Side-chain substitutions in a nanobody against a cobinamide kinase

The starting design is a 119-residue nanobody with no well-defined position on its target, a bifunctional adenosylcobinamide kinase/adenosylcobinamide-phosphate guanylyltransferase from Eubacteriales. All structures and binding outcomes here are computational predictions, and none has been measured.

Target, possibly one domain of the enzyme: MVLVTGPFCSGKKTFVREWKGWTQEQLAKHAVWDVQKLAEQAQDLEALCRELSEHDVIIITETGAGVVPIDARERHAREQAGRLGCLLAAKASCVVRVYCGIPTVIKGELE

Starting nanobody: QVQLVESGGGLVQAGGSLRLSCTASGRDSDIRNFAWFRQAPGKEREFLATVFWRFGVTYYMDSVKGRFTISRDKGKNTVYLQMDSLKPEDTAVYYCTARIGGSRIFRYWGQGTQVTVSS

Backbone model:
């Protein structure tokens, strides 16, 4: 599985569609995106990670930059998203970070 | 294997609502998520929404967010698409689909149900 990471609005879905030559239907069949939102609600991040890793491409938005929220629920959500990102990156054969529309391979190789 | 049967399609006036249902049957019980797609004549099939079966988490395309709601009833093995504020451009065949454990794609598809929105 390939993990695609990067900030909000960095062009992650566009990169995946262009890289794979996927239609919207193929993207929806083979990929999952915005998975950081799933981490907020999950009781078992390892189970979530295993289920998500069944997809060919996983897209996660980086949420750990900026001011630490005062609200405990928001802090928990950011911590959970960060942990999910680490679990996914450990399982991924390739990790790509997209910033300002520019992909950089940070683990493995793109095929 | 899993069989998916859609229902609830029909003719509705613009501004109206419809609720689509998709019931799963069969002995393959390891469903990971359901999704709704639609296809208008002469257009590419379009992803609309998905629900993760175990976690209950939902995703929507921006084109339908706020108007369409996907939900599930695990007791009935049924997923729903509530469609509100319908527009003529929502006219399409709507498909239910499912992905199971060990599969990287949506493997099972329903026959489709027609939704027609008149002005």
């Amino acid at each position: 599985m390939v993990l695609v990471t990067g900030p909000f609005c960095s062009g992650k879905k566009t990169f995946v569609r262009e890289w794979k030559g996927w239609t919207q239907e193929q993207l929806a069949k083979h990929a999952v995106w915005d998975v950081q939102k799933l981490a907020e609600q999950a009781q078992d991040l390892e189970a979530l990670c295993r289920e998500l890793s069944e997809h060919d491409v996983i897209i996660i938005t980086e949420t750990g930059a900026g001011v630490v929220p005062i609200d405990a629920r928001e802090r928990h959500a950011r911590e959970q998203a960060g942990r999910l990102g680490c679990l996914l990156a450990a399982k991924a054969s390739c990790v790509v970070r997209v910033y300002c529309g520019i992909p950089t391979v940070i683990k493995g190789e793109l095929e | 294997q899993v069989q998916l049967v859609e229902s609830g399609g029909g003719l509705v006036q613009a501004g109206g609502s419809l609720r689509l249902s998709c019931t799963a049957s069969g002995r393959d019980s390891d469903i990971r998520n359901f999704a709704w797609f639609r296809q208008a004549p002469g257009k590419e099939r379009e992803f609309l929404a998905t629900v993760f079966w175990r976690f209950g988490v939902t995703y929507y395309m921006d084109s339908v967010k706020g108007r369409f709601t996907i939900s599930r009833d695990k007791g009935k093995n049924t997923v729903y698409l509530q469609m509100d504020s319908l527009k003529p451009e929502d006219t399409a065949v709507y498909y239910c689909t499912a992905r199971i454990g060990g599969s990287r794609i949506f493997r099972y598809w329903g026959q489709g149900t027609q939704v027609t929105v008149s002005s």

Residues are numbered sequentially along each chain, not by an antibody scheme. Each mutant is made from, and compared with, the template, meaning the best design so far.

Problem 1. The nanobody's Phe106, in the CDR3 loop, has no contacts that can be assigned. What does aspartate in its place do?

Solution. The mutant scores below the template. Its position is also uncertain, so contacts cannot explain the cost of trading an aromatic ring for a negative charge.

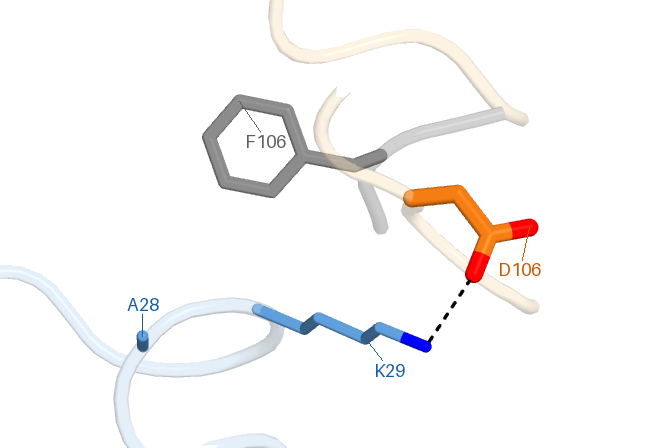
Aspartate in place of Phe106 near target Ala28 and Lys29, with the old side chain gray, the new one orange and target residues blue. The close-ups each come from a single predicted structure, whose polar contacts are dashed; only those that persist from model to model count as bonds in the text.

Problem 2. What follows from asparagine in place of Phe52 in CDR2, together with glutamate in place of Gly102 in CDR3? Neither original residue has a known partner.

Solution. Predicted binding is weaker. No definite interface forms, and either the lost ring or the added charge could be responsible.

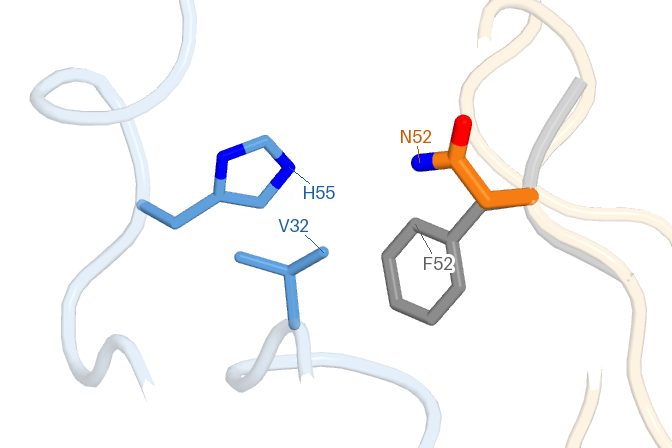
Asparagine in place of Phe52 with target Val32 and His55, the old binder overlaid on the new pose.

Problem 3. Two nanobody arginines also lack assignable contacts. How does the design fare with lysine in place of Arg32 in CDR1 and serine in place of Arg54 in CDR2?

Solution. It scores below the template and remains unsettled. One substitution keeps a positive charge and the other removes one, but their effects cannot be separated.

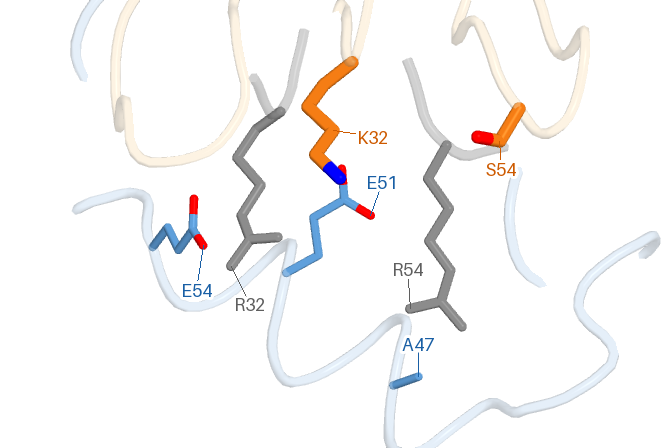
Lysine in place of Arg32 and serine in place of Arg54, with target Ala47, Glu51 and Glu54.

Problem 4. What about glutamine in place of the nanobody's Phe106, whose partners are still undefined?

Solution. Predicted binding weakens, with no trustworthy pose. Since neutral glutamine and charged aspartate both fall short, losing the hydrophobic ring may be the shared cause.

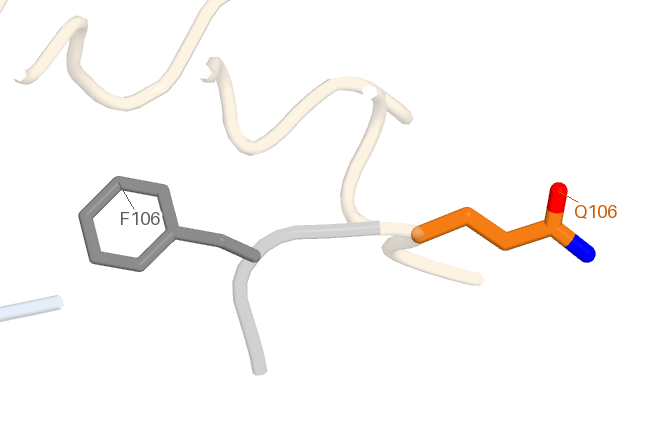
Glutamine in place of Phe106, the old binder overlaid on the new pose, with no target residue near enough to draw.

Problem 5. Val57 is a small hydrophobic CDR2 residue with no established contact. What is the effect of arginine in its place?

Solution. This mutant scores below the template. A long, charged side chain may suit the position poorly, though there is no reliable interface to show why.

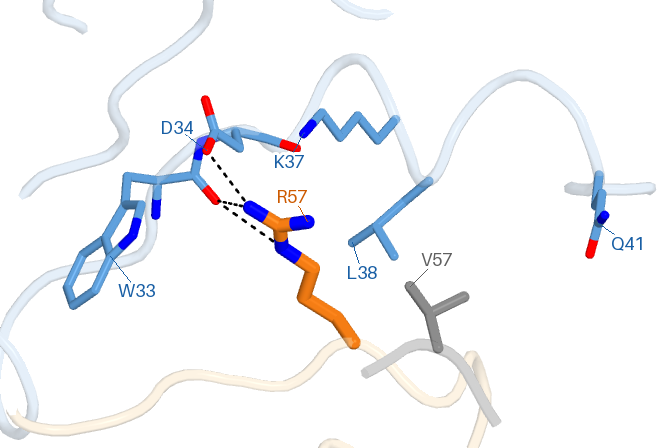
Arginine in place of Val57, with target Trp33, Asp34, Lys37, Leu38 and Gln41.

Problem 6. In CDR3, serine goes in place of Arg99 and lysine in place of Arg104, neither arginine having a known partner. How does the mutant compare?

Solution. Its predicted binding is weaker. The pose stays uncertain, and neither substitution can be singled out.

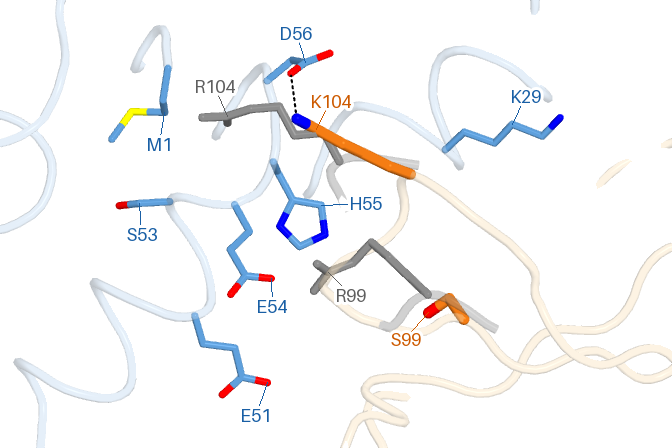
Serine in place of Arg99 and lysine in place of Arg104, with target residues including Lys29, Glu54, His55 and Asp56.

Problem 7. Tyrosine in place of the nanobody's Phe52, still without defined contacts, adds a hydroxyl to the ring. What results?

Solution. The mutant scores about level with the template, which is retained. The hydroxyl seems tolerated, but with neither design firmly placed, this says little about fit.

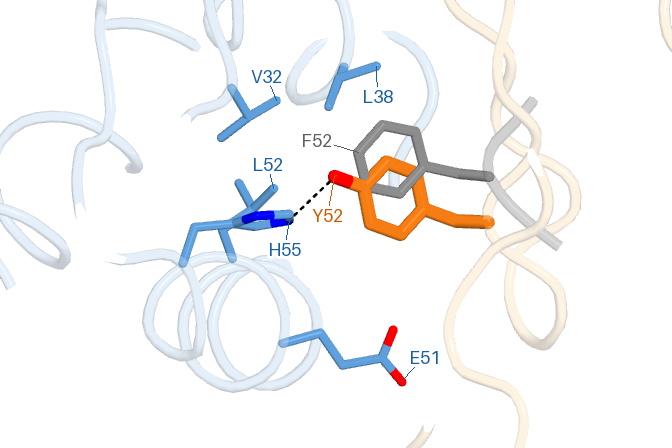
Tyrosine in place of Phe52, with target Val32, Leu38, Glu51, Leu52 and His55.

Problem 8. Consider valine in place of Tyr59 in CDR2 and glycine in place of Arg104 in CDR3. Neither old side chain has an identifiable contact. What happens?

Solution. Predicted binding is stronger, and this mutant becomes the template. The nanobody now takes a well-defined position, with Val59 against the target's Trp33 and Gly104 just grazing the target's Lys29. Removing a bulky side chain may let the loops settle, although this mutant alone cannot show which substitution matters.

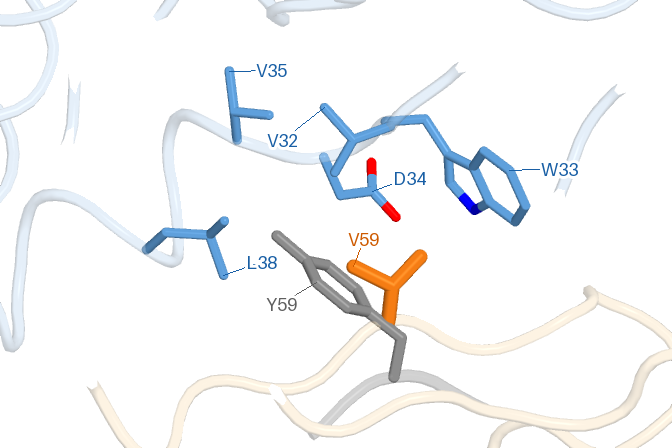
Valine in place of Tyr59, with target residues Val32 to Val35 and Leu38.

Problem 9. The nanobody's Phe55, in CDR2, lies against Ala47, Leu48 and Glu51 on a target helix, while its Phe106 rests on target Ala28 and Lys29. What comes of aspartate in place of Phe55 with isoleucine in place of Phe106?

Solution. The mutant scores far below the template and loses its defined position. Aspartate would bring a negative charge to a hydrophobic patch beside the target's Glu51, a plausible penalty, but the change at 106 may contribute too.

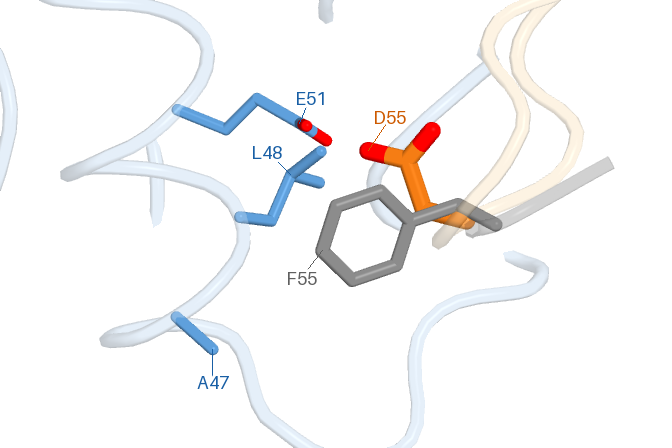
Aspartate in place of Phe55 with target Ala47, Leu48 and Glu51, the mutant overlaid on the template's pose.

Problem 10. With the nanobody's Phe55 touching target Ala47, Leu48 and Glu51, what does leucine in its place do?

Solution. Predicted binding strengthens, and Leu55 is carried forward. It keeps the contacts with target Ala47 and Leu48 but leaves Glu51. That glutamate gains a salt bridge to the nanobody's Arg54 and a contact with its Phe52. The nanobody's Arg32 gives up its own bridge to Glu51 and moves against target Glu54, while framework Phe47 leaves target Gln24. A smaller hydrophobic side chain probably covers the patch while letting its neighbors rearrange.

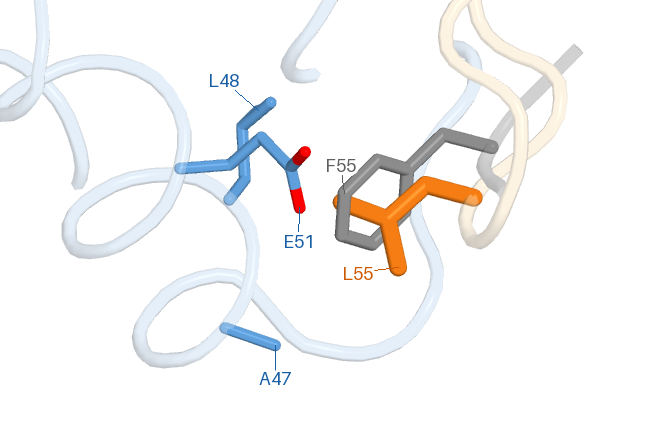
Leucine in place of Phe55, with target Ala47, Leu48 and Glu51.

Problem 11. The nanobody's Gly104 only brushes the target's Lys29. How does arginine in place of Gly104 fare?

Solution. It scores below the template, so glycine stays. Arg104 forms a salt bridge with target Asp56, hydrogen-bonds to the backbone of Glu54, and lies against Glu54 and His55. The nanobody's Leu55 also reaches target Glu51, but its Arg99 loses a hydrogen bond to the backbone of target Lys29. The added contacts do not account for the result; perhaps CDR3 needs the small size or flexibility of glycine here.

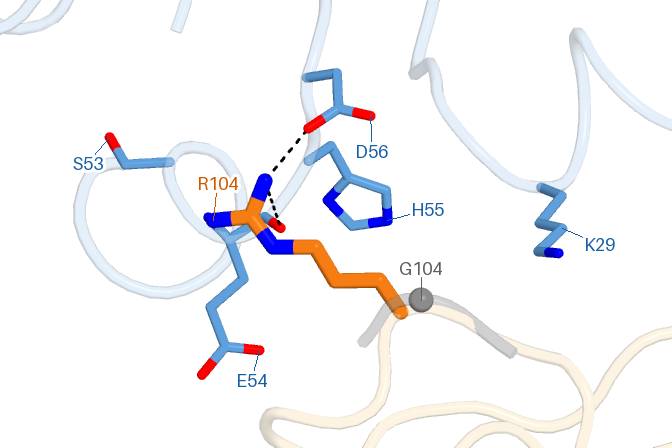
Arginine in place of Gly104, with target Lys29, Glu54, His55 and Asp56.

Problem 12. The nanobody's Val59 sits against target Trp33 and Leu38. What is the effect of tyrosine in its place?

Solution. The mutant scores above the template and replaces it. Tyr59 hydrogen-bonds to target Trp33 and lies along Asp34 and Leu38, and its broad ring probably covers this surface better than valine. In the nanobody framework, Phe37 shifts from target Glu25 to Ala28, Phe47 loses a backbone hydrogen bond to target Gln24, and Glu44 gains one to the backbone of target Glu25 despite their like charges. The salt bridge from nanobody Arg54 to target Glu51 is lost. This reversal suggests that Gly104, not Val59, drove the gain in Problem 8.

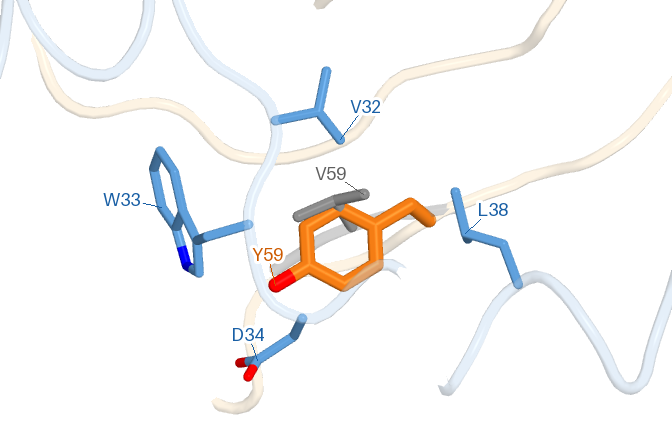
Tyrosine in place of Val59, with target Val32, Trp33, Asp34 and Leu38.

Problem 13. The nanobody's Phe52 now nestles against target Glu51, Leu52 and His55. What does asparagine in its place do as a lone substitution?

Solution. Predicted binding is much weaker, and the nanobody no longer has a dependable position. A short polar amide probably cannot fill the space beside the target's leucine and histidine as the ring does.

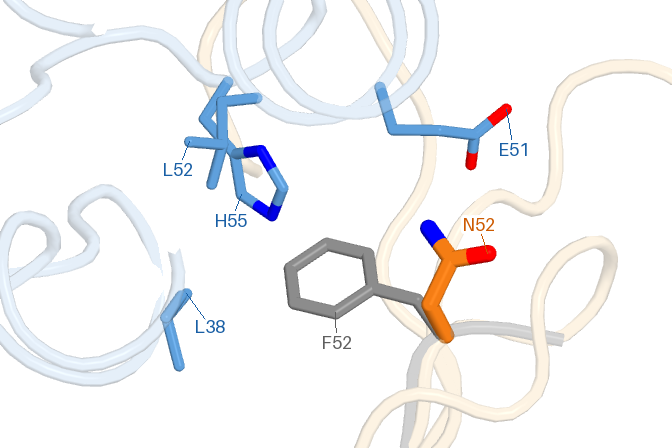
Asparagine in place of Phe52 with target Leu38, Glu51, Leu52 and His55, the mutant overlaid on the template's pose.

Problem 14. In CDR2, Val57 touches target Leu38 and Gln41; in CDR3, Ile105 touches target Lys29 and His30. What follows from leucine in place of Val57 and alanine in place of Ile105?

Solution. Together they give stronger predicted binding, and both enter the template. Leu57 reaches target Gln41, Ala42 and Leu48, while Ala105 retains only His30. The nanobody's Phe52 trades target Glu51 for Leu38, its Tyr59 leaves Leu38, and its Arg54 regains the salt bridge to Glu51. Leucine's longer reach may improve the hydrophobic fit and alanine may relieve crowding, but neither is tested alone.

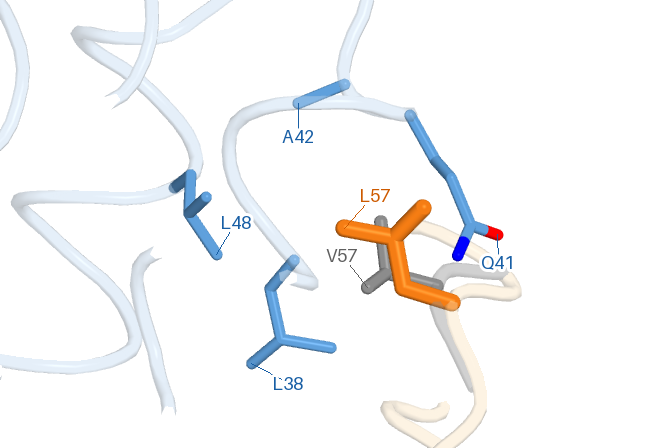
Leucine in place of Val57, with target Leu38, Gln41, Ala42 and Leu48.

Problem 15. Asp28 in CDR1 makes no lasting target contact, and the nanobody's Phe52 sits among target Leu38, Leu52 and His55. What happens with threonine in place of Asp28 and tryptophan in place of Phe52?

Solution. The mutant scores far below the template. Thr28 likewise has no steady partner, while Trp52 keeps the old contacts and adds target Val32 and Glu51. The larger ring may crowd the site, though an indirect effect of Thr28 cannot be excluded.

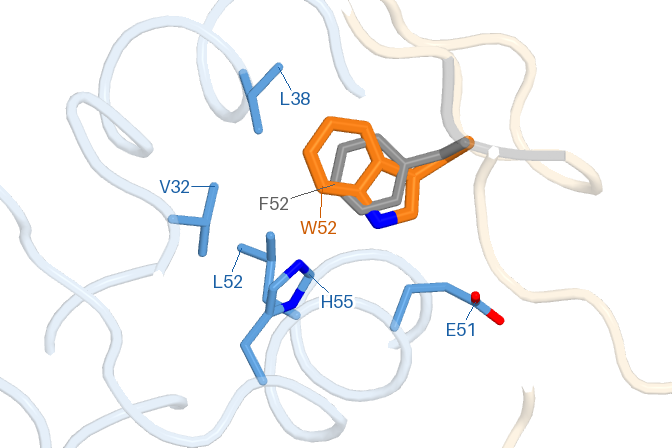
Tryptophan in place of Phe52, with target Val32, Leu38, Glu51, Leu52 and His55.

Problem 16. In CDR3, Ser103 skims target Glu54, and Phe106 leans on target Lys29, their backbones joined by a hydrogen bond. How do glycine in place of Ser103 and leucine in place of Phe106 fare?

Solution. Predicted binding is far weaker, and the pose becomes uncertain. Every mutant lacking Phe106 has fallen short, which hints that its flat ring matters, although a second consecutive glycine could also loosen the loop.

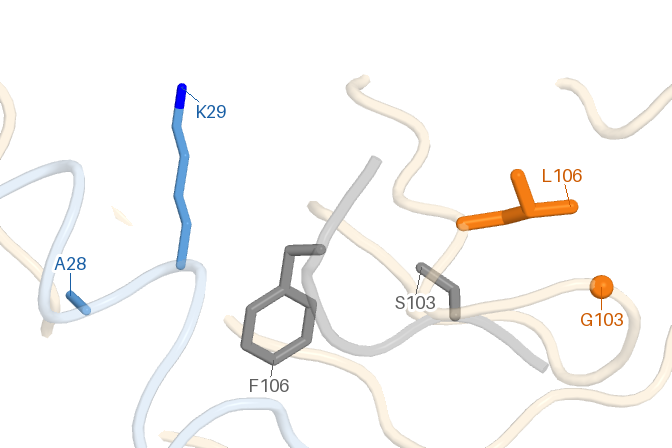
Glycine in place of Ser103 and leucine in place of Phe106 with target Ala28 and Lys29, the mutant overlaid on the template's pose.

Problem 17. The nanobody's Arg32 lies against target Glu54 and forms a salt bridge with it, while its Tyr59 touches and hydrogen-bonds to target Trp33 and Asp34. What results from glycine in place of Arg32 and phenylalanine in place of Tyr59?

Solution. Predicted binding is essentially unchanged, and the template stands. Gly32 only grazes target Glu51, and Phe59 still covers Trp33 and Asp34 without the hydrogen bonds. The nanobody's Phe52 gains contact with target Glu51, and its Arg99 with target Glu54. The lost polar interactions may be worth little, or these adjustments may offset them.

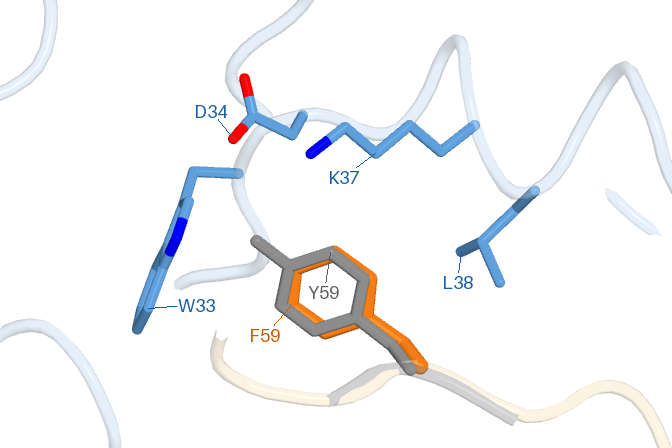
Phenylalanine in place of Tyr59, with target Trp33, Asp34, Lys37 and Leu38.

The best design is the mutant from Problem 14, which scores far above the start and has a confidently modelled interface. It has leucine in place of both Phe55 and Val57, glycine in place of Arg104 and alanine in place of Ile105.

Final nanobody: QVQLVESGGGLVQAGGSLRLSCTASGRDSDIRNFAWFRQAPGKEREFLATVFWRLGLTYYMDSVKGRFTISRDKGKNTVYLQMDSLKPEDTAVYYCTARIGGSGAFRYWGQGTQVTVSS

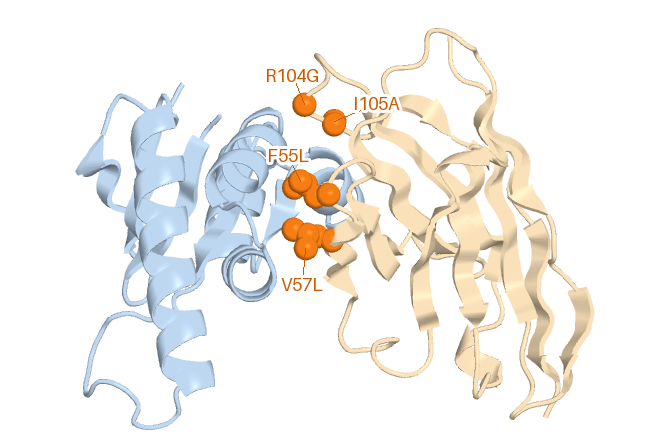
The final complex, with the target pale blue, the nanobody pale orange and side chains that differ from the start as orange spheres.

The predictions favor a hydrophobic CDR2 with side chains of the right size. The nanobody's Phe52 sits among target Leu38, Leu52 and His55, its Leu55 and Leu57 flank target Leu48, and an aromatic ring at 59 covers target Trp33 and Asp34. In CDR3, they favor glycine at 104, whose backbone hydrogen-bonds to target Asp56, and phenylalanine at 106 against target Lys29, with a small alanine between them accepted.

The modelled interface also pairs nanobody Arg45, Arg54 and Arg99 with target Glu25, Glu51 and Glu54, respectively, and rests framework Phe37, Phe47, Met61 and Trp109 on the target's Ala28, Lys29 and Trp33. None of these is tested alone, and the salt bridge from nanobody Arg32 appears dispensable.

On the nanobody, the predictions argue against asparagine at 52, arginine at 57 or 104, and replacing Phe106. Tryptophan at 52 and aspartate at 55 are also suspect, although each appears only alongside another substitution.